How can a binder cover a hydrophobic patch that is ringed by positive charge? That is the problem on archaeal large ribosomal subunit protein uL24, where a helix displays isoleucine and phenylalanine among lysines and arginines, groups that are costly to take out of water. The binder here is a nanobody. All structures and outcomes below come from computation, and no affinity has been measured.

The target sequence: MVTSSQPRKQRKYRYNAPLHIKSKFMTANLSEDLKKKYSKRSARVIVGDVVKIMRGDHAGTEGKVREVDVKREHVTVEGVSVAKADGKEEARPIHPSNLMITKLNLEDEKRVASLERK

The starting nanobody: EVQLVESGGGLVQTGGSLRLSCTASGSIAIFEVMGWYRQVPGTQYELVAGIDDDGIIGYEDSVKGRFTISRDNAKNTLYLQMNSLKPEDTGMYYCAGVDKYTLGRSWGQGTQVTVSS

Predicted complex (target, then binder):
Amino acid sequence: MVTSSQPRKQRKYRYNAPLHIKSKFMTANLSEDLKKKYSKRSARVIVGDVVKIMRGDHAGTEGKVREVDVKREHVTVEGVSVAKADGKEEARPIHPSNLMITKLNLEDEKRVASLERK
Amino acid sequence: EVQLVESGGGLVQTGGSLRLSCTASGSIAIFEVMGWYRQVPGTQYELVAGIDDDGIIGYEDSVKGRFTISRDNAKNTLYLQMNSLKPEDTGMYYCAGVDKYTLGRSWGQGTQVTVSS
């Protein structure tokens, strides 16, 4: 088989297929109000969304998403950090499955169209 | 709600092989993406392999060339063939899918894979 000798032999190999796949898993549940408004259970999480942490040490905390790391499948949330012994704060990475979106960042019209598509 | 049930885990020697299956209670065509996650206790979940509804496949670097994801829409089953297993592949393996319409996530209960040295 001639095709088995190349790890990535098509011009599409420059697409980051692992990141493409991971990005589709980067969803968080919507709040009940948002579920009713958009008829969706979840949405892709983006920077600027306001989220509530649903599980773990920070459960109940609400804050704005600061970073989305698709490769690691983590987000960081404003005001959610772990204090170190020397007084420094480190942002705690959180998996989107542990989040609920309470307010959507609607600056991107393509996102709005996607949310409103039935 | 579509339920996902994993099977095929177990204890295997280094260099061995396992085939995991994930059987859905309904059509897997509802998922825009399906995949396999793994977790070693005390660590974060790691996506090992995924396949979307266009057939695009992604693997984590540590498993490329050793693991193969596939699906059988007629049987509503997702597979993970794991070859050349290493002790660092040990963990609980979960099947997951994201509904293309609601974007809701389904998880299975997991199947344990243990690779002995």

Numbering runs sequentially along each chain rather than following an antibody scheme. Residues belong to the nanobody unless marked as the target's. Each mutant is made from, and compared with, the parent, meaning the best design so far.

At the start, V33 in CDR1, V98 in CDR3 and framework residues Y37 and L47 gather around target F25. CDR2 lies by target H20 and I21, CDR3 hydrogen-bonds to target K40, R41 and S42, and E32 forms a salt bridge with target R44.

What happens with I51T and Y59F in CDR2, plus T102D in CDR3? The trio is predicted to stabilize the complex, and the mutant becomes the parent. D102 keeps threonine's backbone hydrogen bonds with target R41 and S42, and adds a salt bridge to R41 and contact with target K40. Positions 51 and 59 only graze the target, before and after. An acid beside two basic residues is a plausible source of the gain, although L47, I56 and A96 also make new contacts, while L103 loses a hydrogen bond.

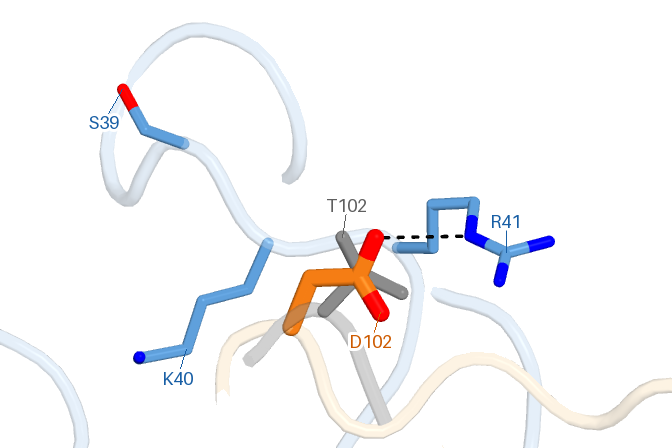
T102D beside target S39, K40 and R41, with the old side chain gray, the new one orange and the target's residues blue. The close-ups each come from a single predicted structure, whose polar contacts are dashed; the text goes by what most predictions agree on, which may be fewer bonds.

How do I56Y in CDR2 and G97A in CDR3 compare with that parent? This mutant is expected to be a stronger binder, and both mutations are kept. Isoleucine at 56 touches target A17 and H20, whereas tyrosine also reaches target Y13 and R14, perhaps because its broad ring covers more surface. Position 97 stays at the fringe of target F25, and D54 gains a salt bridge to target K24.

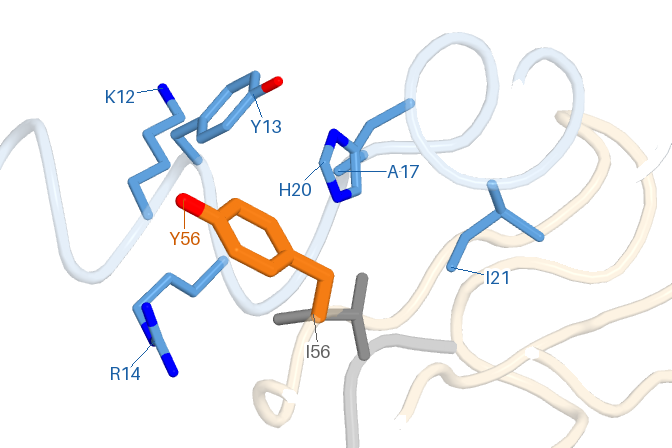
I56Y among target Y13, R14, A17 and H20.

What do the neighboring CDR2 mutations I57M and G58R do? By the model, the mutant is much less likely to bind, so the parent stays. I57 makes backbone hydrogen bonds with target R14, N16 and A17, but methionine retains only the link to R14. Arginine, replacing a glycine that hardly meets the target, lies against target P18, I21 and K22 and hydrogen-bonds to the P18 backbone. It also brings positive charge close to K22, and repulsion or crowding may outweigh the added contact.

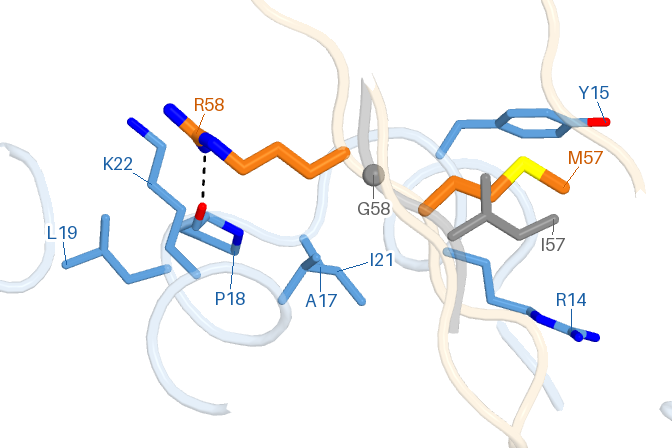
I57M and G58R near target R14, Y15, A17, P18, I21 and K22.

What about M34I in CDR1 with D52T in CDR2? The pair is predicted to stabilize the complex and is carried forward. Position 34 scarcely touches target F25 in either form. Threonine gives up aspartate's hydrogen bond to target H20 and salt bridge to target K24, and D53 and D54 lose their bridges to K24 too. Meanwhile, the F59 backbone and framework K64 engage target N16. The contacts do not fully explain the gain, but the bridges to K24 appear dispensable.

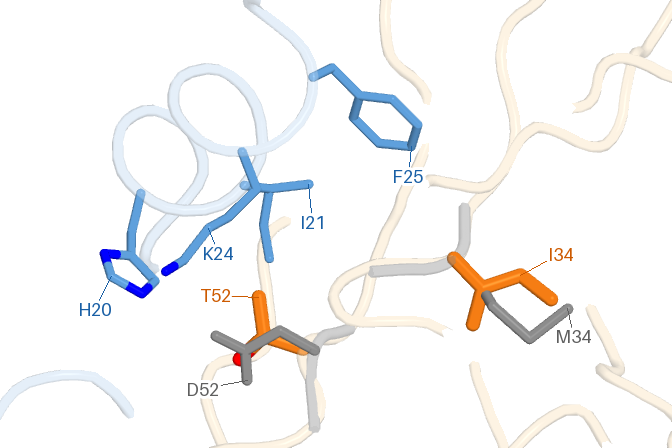
D52T and M34I with target H20, I21, K24 and F25.

How does the complex respond to V33S, F59I and A97D, one in each CDR? It is predicted to be greatly destabilized, with no reliable placement for the nanobody, and the parent stands. In the parent, V33 rests against target K24 and F25, A97 borders F25, and F59 bonds through its backbone to target N16. Serine and aspartate probably make poor neighbors for the F25 ring, though F59I may contribute.

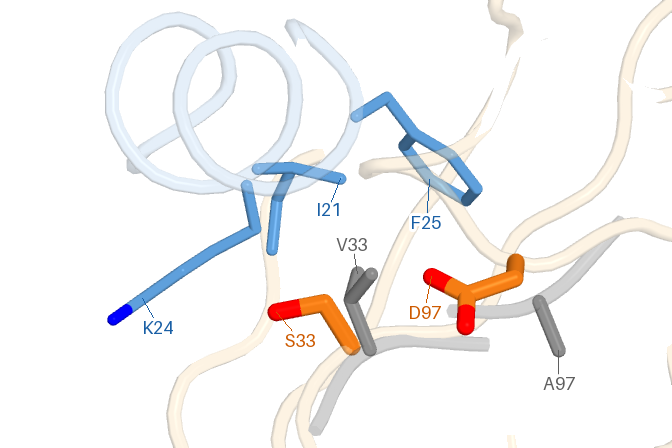
V33S and A97D laid onto the parent's pose, near target I21, K24 and F25.

What follows from D54E and G58R in CDR2? The mutant is expected to be a far weaker binder and is set aside. The model cannot settle on a pose. D54E merely lengthens an acid at the edge of target H20, while G58R puts a long cation where glycine skims target N16, A17, P18 and I21. Since the earlier G58R mutant also fares badly, the arginine is the likelier cause.

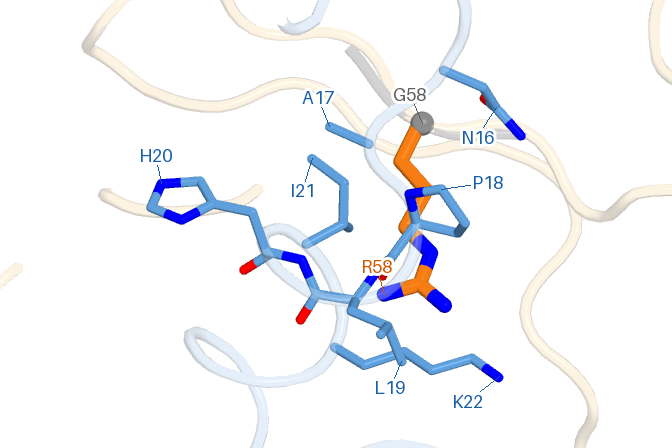
G58R laid onto the parent's pose, by target N16, A17, P18, I21 and K22.

What is the effect of G50S in CDR2 with R105S in CDR3? They are predicted to destabilize the complex sharply, and neither is kept. R105 hydrogen-bonds to the backbone of target F25, a link the much shorter serine does not make. S50, like glycine, only brushes target I21, yet nearby contacts slip: L47 leaves I21 for F25, Y56 leaves target H20, and I57 loses its bond with target A17. Even a small side chain at 50 may disturb the fit.

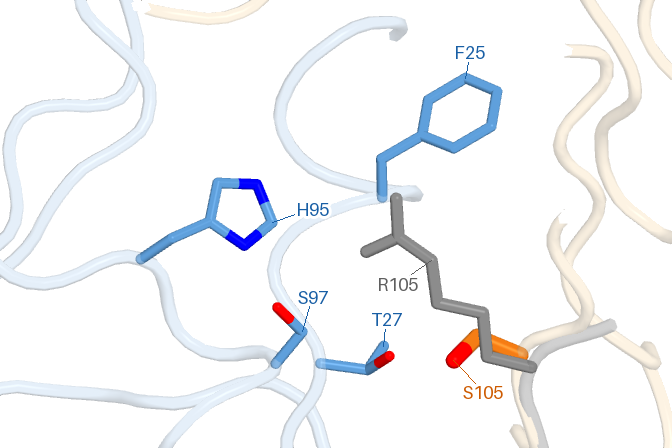
R105S near target F25, T27 and H95.

How does a mutant carrying G50R and Y56F fare? It is far less likely to bind, by the model, which finds no convincing arrangement, so the parent remains. Y56F removes only a hydroxyl from the ring lying against target A17 and H20. G50R is more drastic, introducing bulk and charge beside the hydrophobic target I21, and seems the more probable culprit.

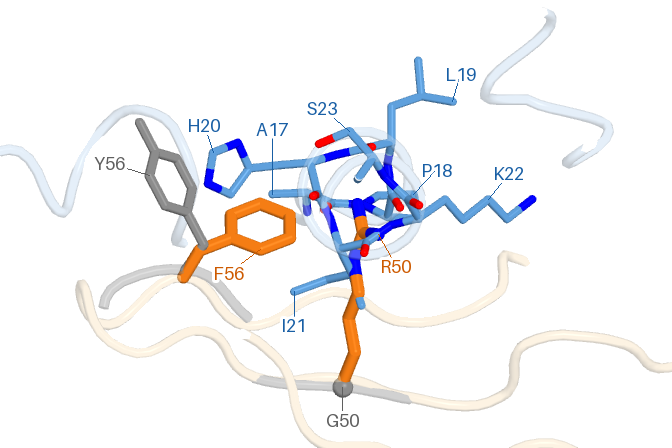
Y56F and G50R laid onto the parent's pose, near target A17, H20, I21 and K22.

What comes of I34V, I57L and Y101F, spread over the three CDRs? The mutant is expected to be a weaker binder and is not adopted. V34 stays peripheral to target F25, and F101 preserves the backbone hydrogen bond to target K40. Leucine at 57, however, loses the backbone link with target A17, and F59 loses its own with target N16, despite gains elsewhere. Methionine at 57 also loses the A17 link, so isoleucine's branching next to the backbone may help hold this strand in shape.

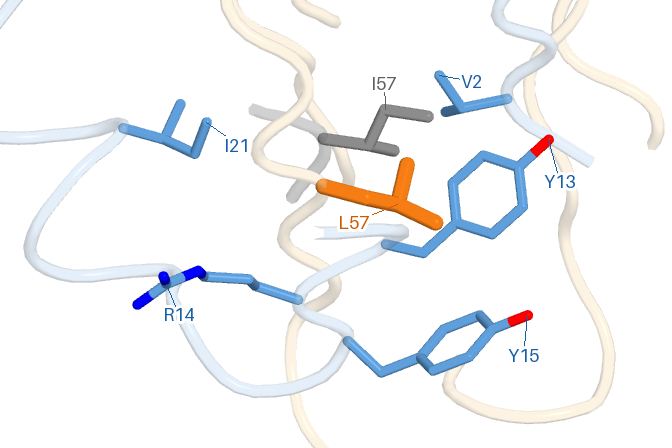
I57L beside target Y13, R14, Y15 and I21.

What if F59Y and D102T restore two starting residues? The reversal is predicted to destabilize the complex, so F59 and D102 stay. Threonine keeps the backbone bonds with target R41 and S42 but gives up the salt bridge to R41 and the contact with target K40. Y59 lacks the bond to target N16, and I57 loses its bond with target A17. This supports the value of F59 and D102 together without separating them.

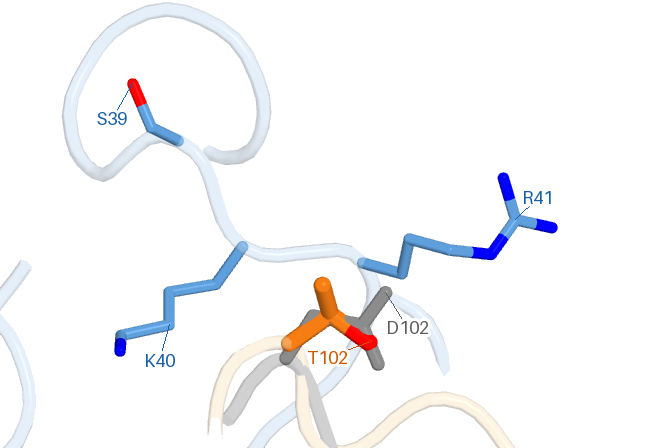
D102T next to target S39, K40 and R41.

Where do T51P in CDR2 and L103F and G104D in CDR3 lead? The model rates this mutant much less likely to bind and offers no trustworthy pose, leaving the parent in place. Proline removes a backbone hydrogen-bond donor near target I21, phenylalanine enlarges the leucine seated on target S42 and A43, and aspartate replaces a flexible glycine near target R41. Any of these could distort a loop.

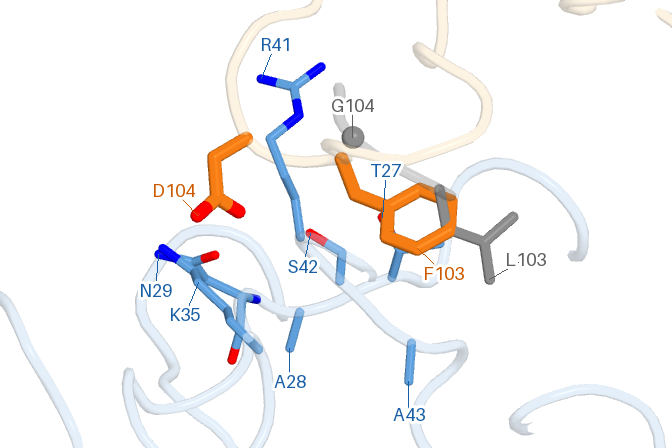
L103F and G104D laid onto the parent's pose, near target T27, R41, S42 and A43.

How do D102N and G104K in CDR3 affect the complex? They are predicted to destabilize it severely and are dropped. Asparagine keeps the backbone bonds but cannot form the salt bridge to target R41, and lysine now lies against that same arginine. Trading an acid for a base probably suits this positive surface poorly. The contacts of I57, F59 and K64 with target A17 and N16 also vanish.

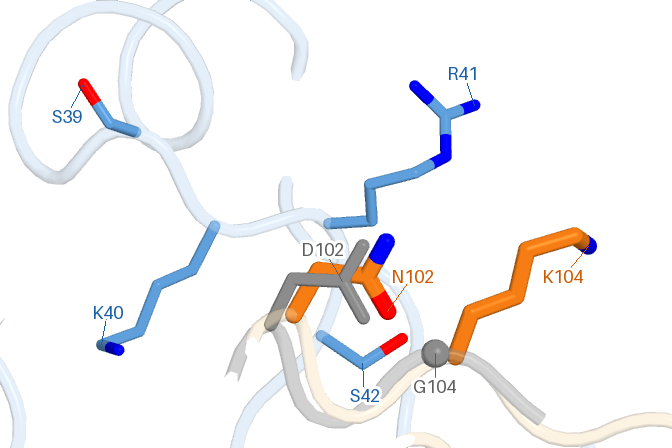
D102N and G104K beside target K40, R41 and S42.

What results from G58L in CDR2 with A97I and D102Q in CDR3? A much weaker binder is expected, with no dependable pose, and the parent is retained. Glutamine removes the charge that pairs with target R41, while leucine and isoleucine enlarge small residues near target P18 and F25, respectively. Leucine is uncharged, so any problem that it shares with arginine at 58 may be one of size.

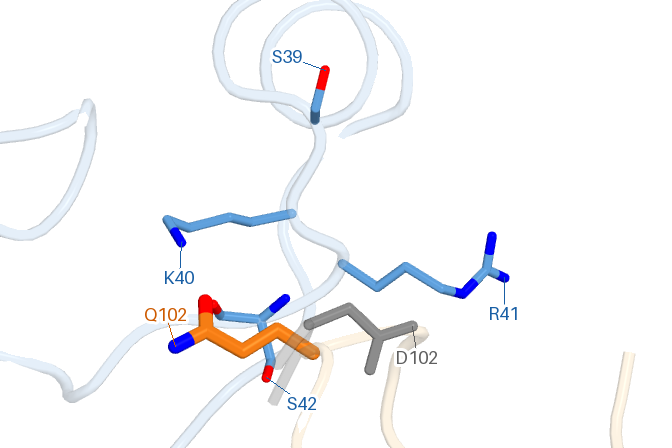
D102Q near target S39, K40, R41 and S42.

What happens when CDR2 takes G50D, G55L and Y56S together? Binding becomes far less likely, by the model, and the pose is unresolved, so none is kept. Aspartate puts charge beside target I21, and serine removes the ring covering target A17 and H20. G55 has no consistent target contact, so leucine there would presumably act through loop shape.

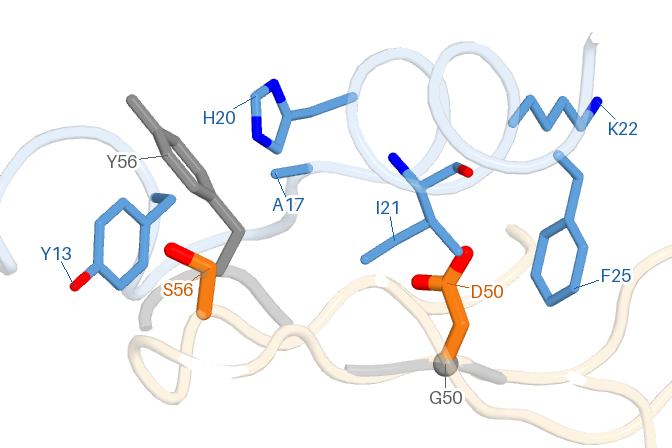
Y56S and G50D laid onto the parent's pose, near target A17, H20, I21 and F25.

And G50D paired with Y101Q in CDR3? This pair is predicted to destabilize the complex heavily, again without a credible pose, and the parent holds. Y101 binds target K40 through its backbone, which glutamine could in principle also do. Suspicion therefore leans toward position 50, where serine, arginine and aspartate all accompany large predicted losses, though never alone.

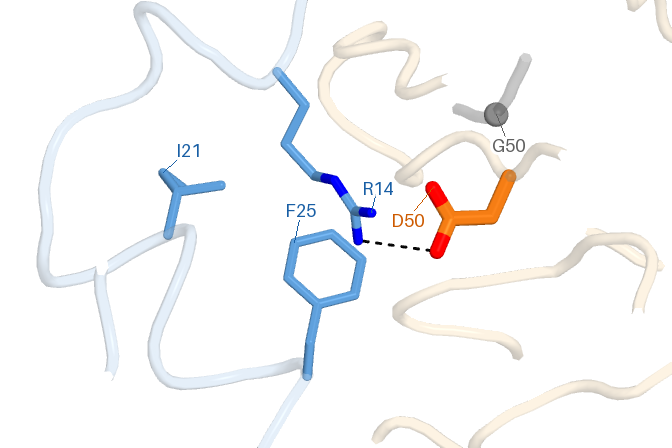
G50D with target R14, I21 and F25.

What do Y56S, Y101W and L103S do in combination? The mutant is expected to be a far weaker binder and is discarded. S56 hydrogen-bonds to target Y13 but no longer covers target A17 and H20. S103 keeps contact with target S42 and loses target A43, while W101 preserves the backbone bond to target K40. I57, F59 and K64 also lose their contacts. Lost nonpolar surface is a reasonable explanation.

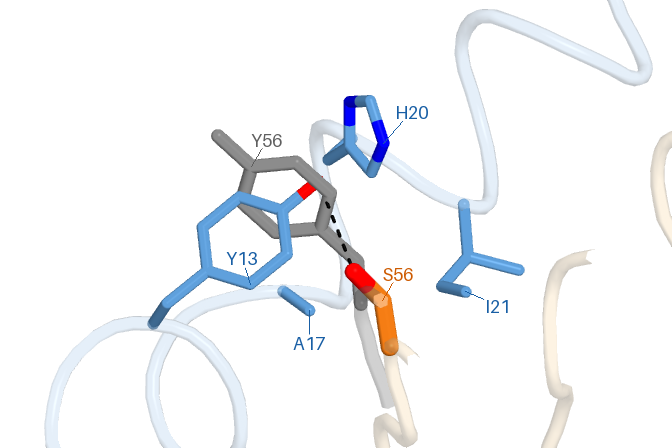
Y56S among target Y13, A17, H20 and I21.

How do V33K in CDR1 and D102E in CDR3 play out? By the model, the mutant is much less likely to bind and cannot be placed with confidence, so the parent is unchanged. Lysine sets positive charge where valine meets target K24 and F25. Glutamate retains the negative charge near target R41 but reaches farther. Because V33K could account for the loss alone, glutamate's suitability remains open.

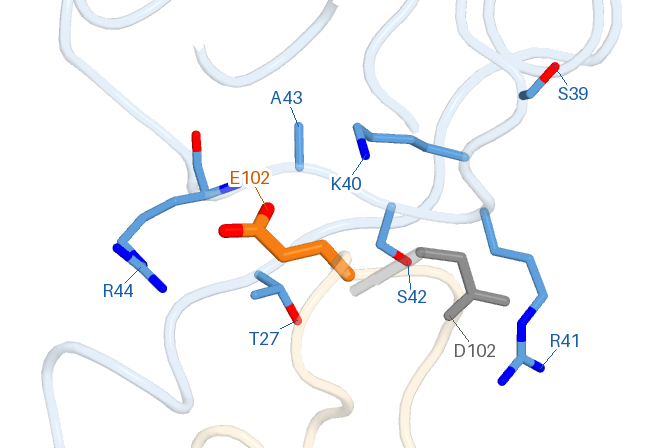
D102E laid onto the parent's pose, by target K40, R41, S42 and R44.

The best design overall carries M34I, I51T, D52T, I56Y, Y59F, G97A and T102D. Its interface is modelled with confidence, and it is expected to be a far stronger binder than the starting nanobody.

Its sequence: EVQLVESGGGLVQTGGSLRLSCTASGSIAIFEVIGWYRQVPGTQYELVAGTTDDGYIGFEDSVKGRFTISRDNAKNTLYLQMNSLKPEDTGMYYCAAVDKYDLGRSWGQGTQVTVSS

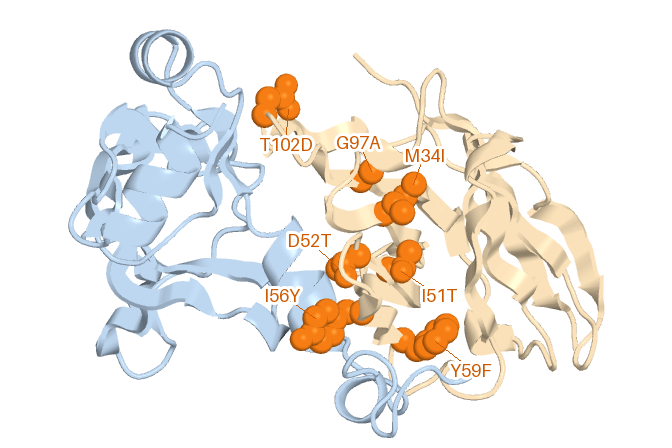
The whole final complex, with the target pale blue, the nanobody pale orange and the side chains that differ from the start as orange spheres.

The predictions favor a largely nonpolar cradle for target F25, built from V33, Y37, A96 and V98, with L47 against target P18, I21 and K22. In CDR2 they favor an aromatic ring at 56 over target A17 and H20, and isoleucine at 57 and phenylalanine at 59, whose backbones bond to target A17 and N16. In CDR3 they favor aspartate at 102 against target R41, leucine at 103 on target S42 and A43, and arginine at 105 reaching the F25 backbone. E32 pairs with target R44, whereas salt bridges to target K24 seem optional.

They disfavor replacing the glycines at 50, 58 and 104, putting polar or charged side chains at 33, shrinking 56 to serine, and adding positive charge beside the target's lysines and arginines. Since every mutant combines several mutations, these preferences are inferences, firmest where the same pattern recurs with different partners.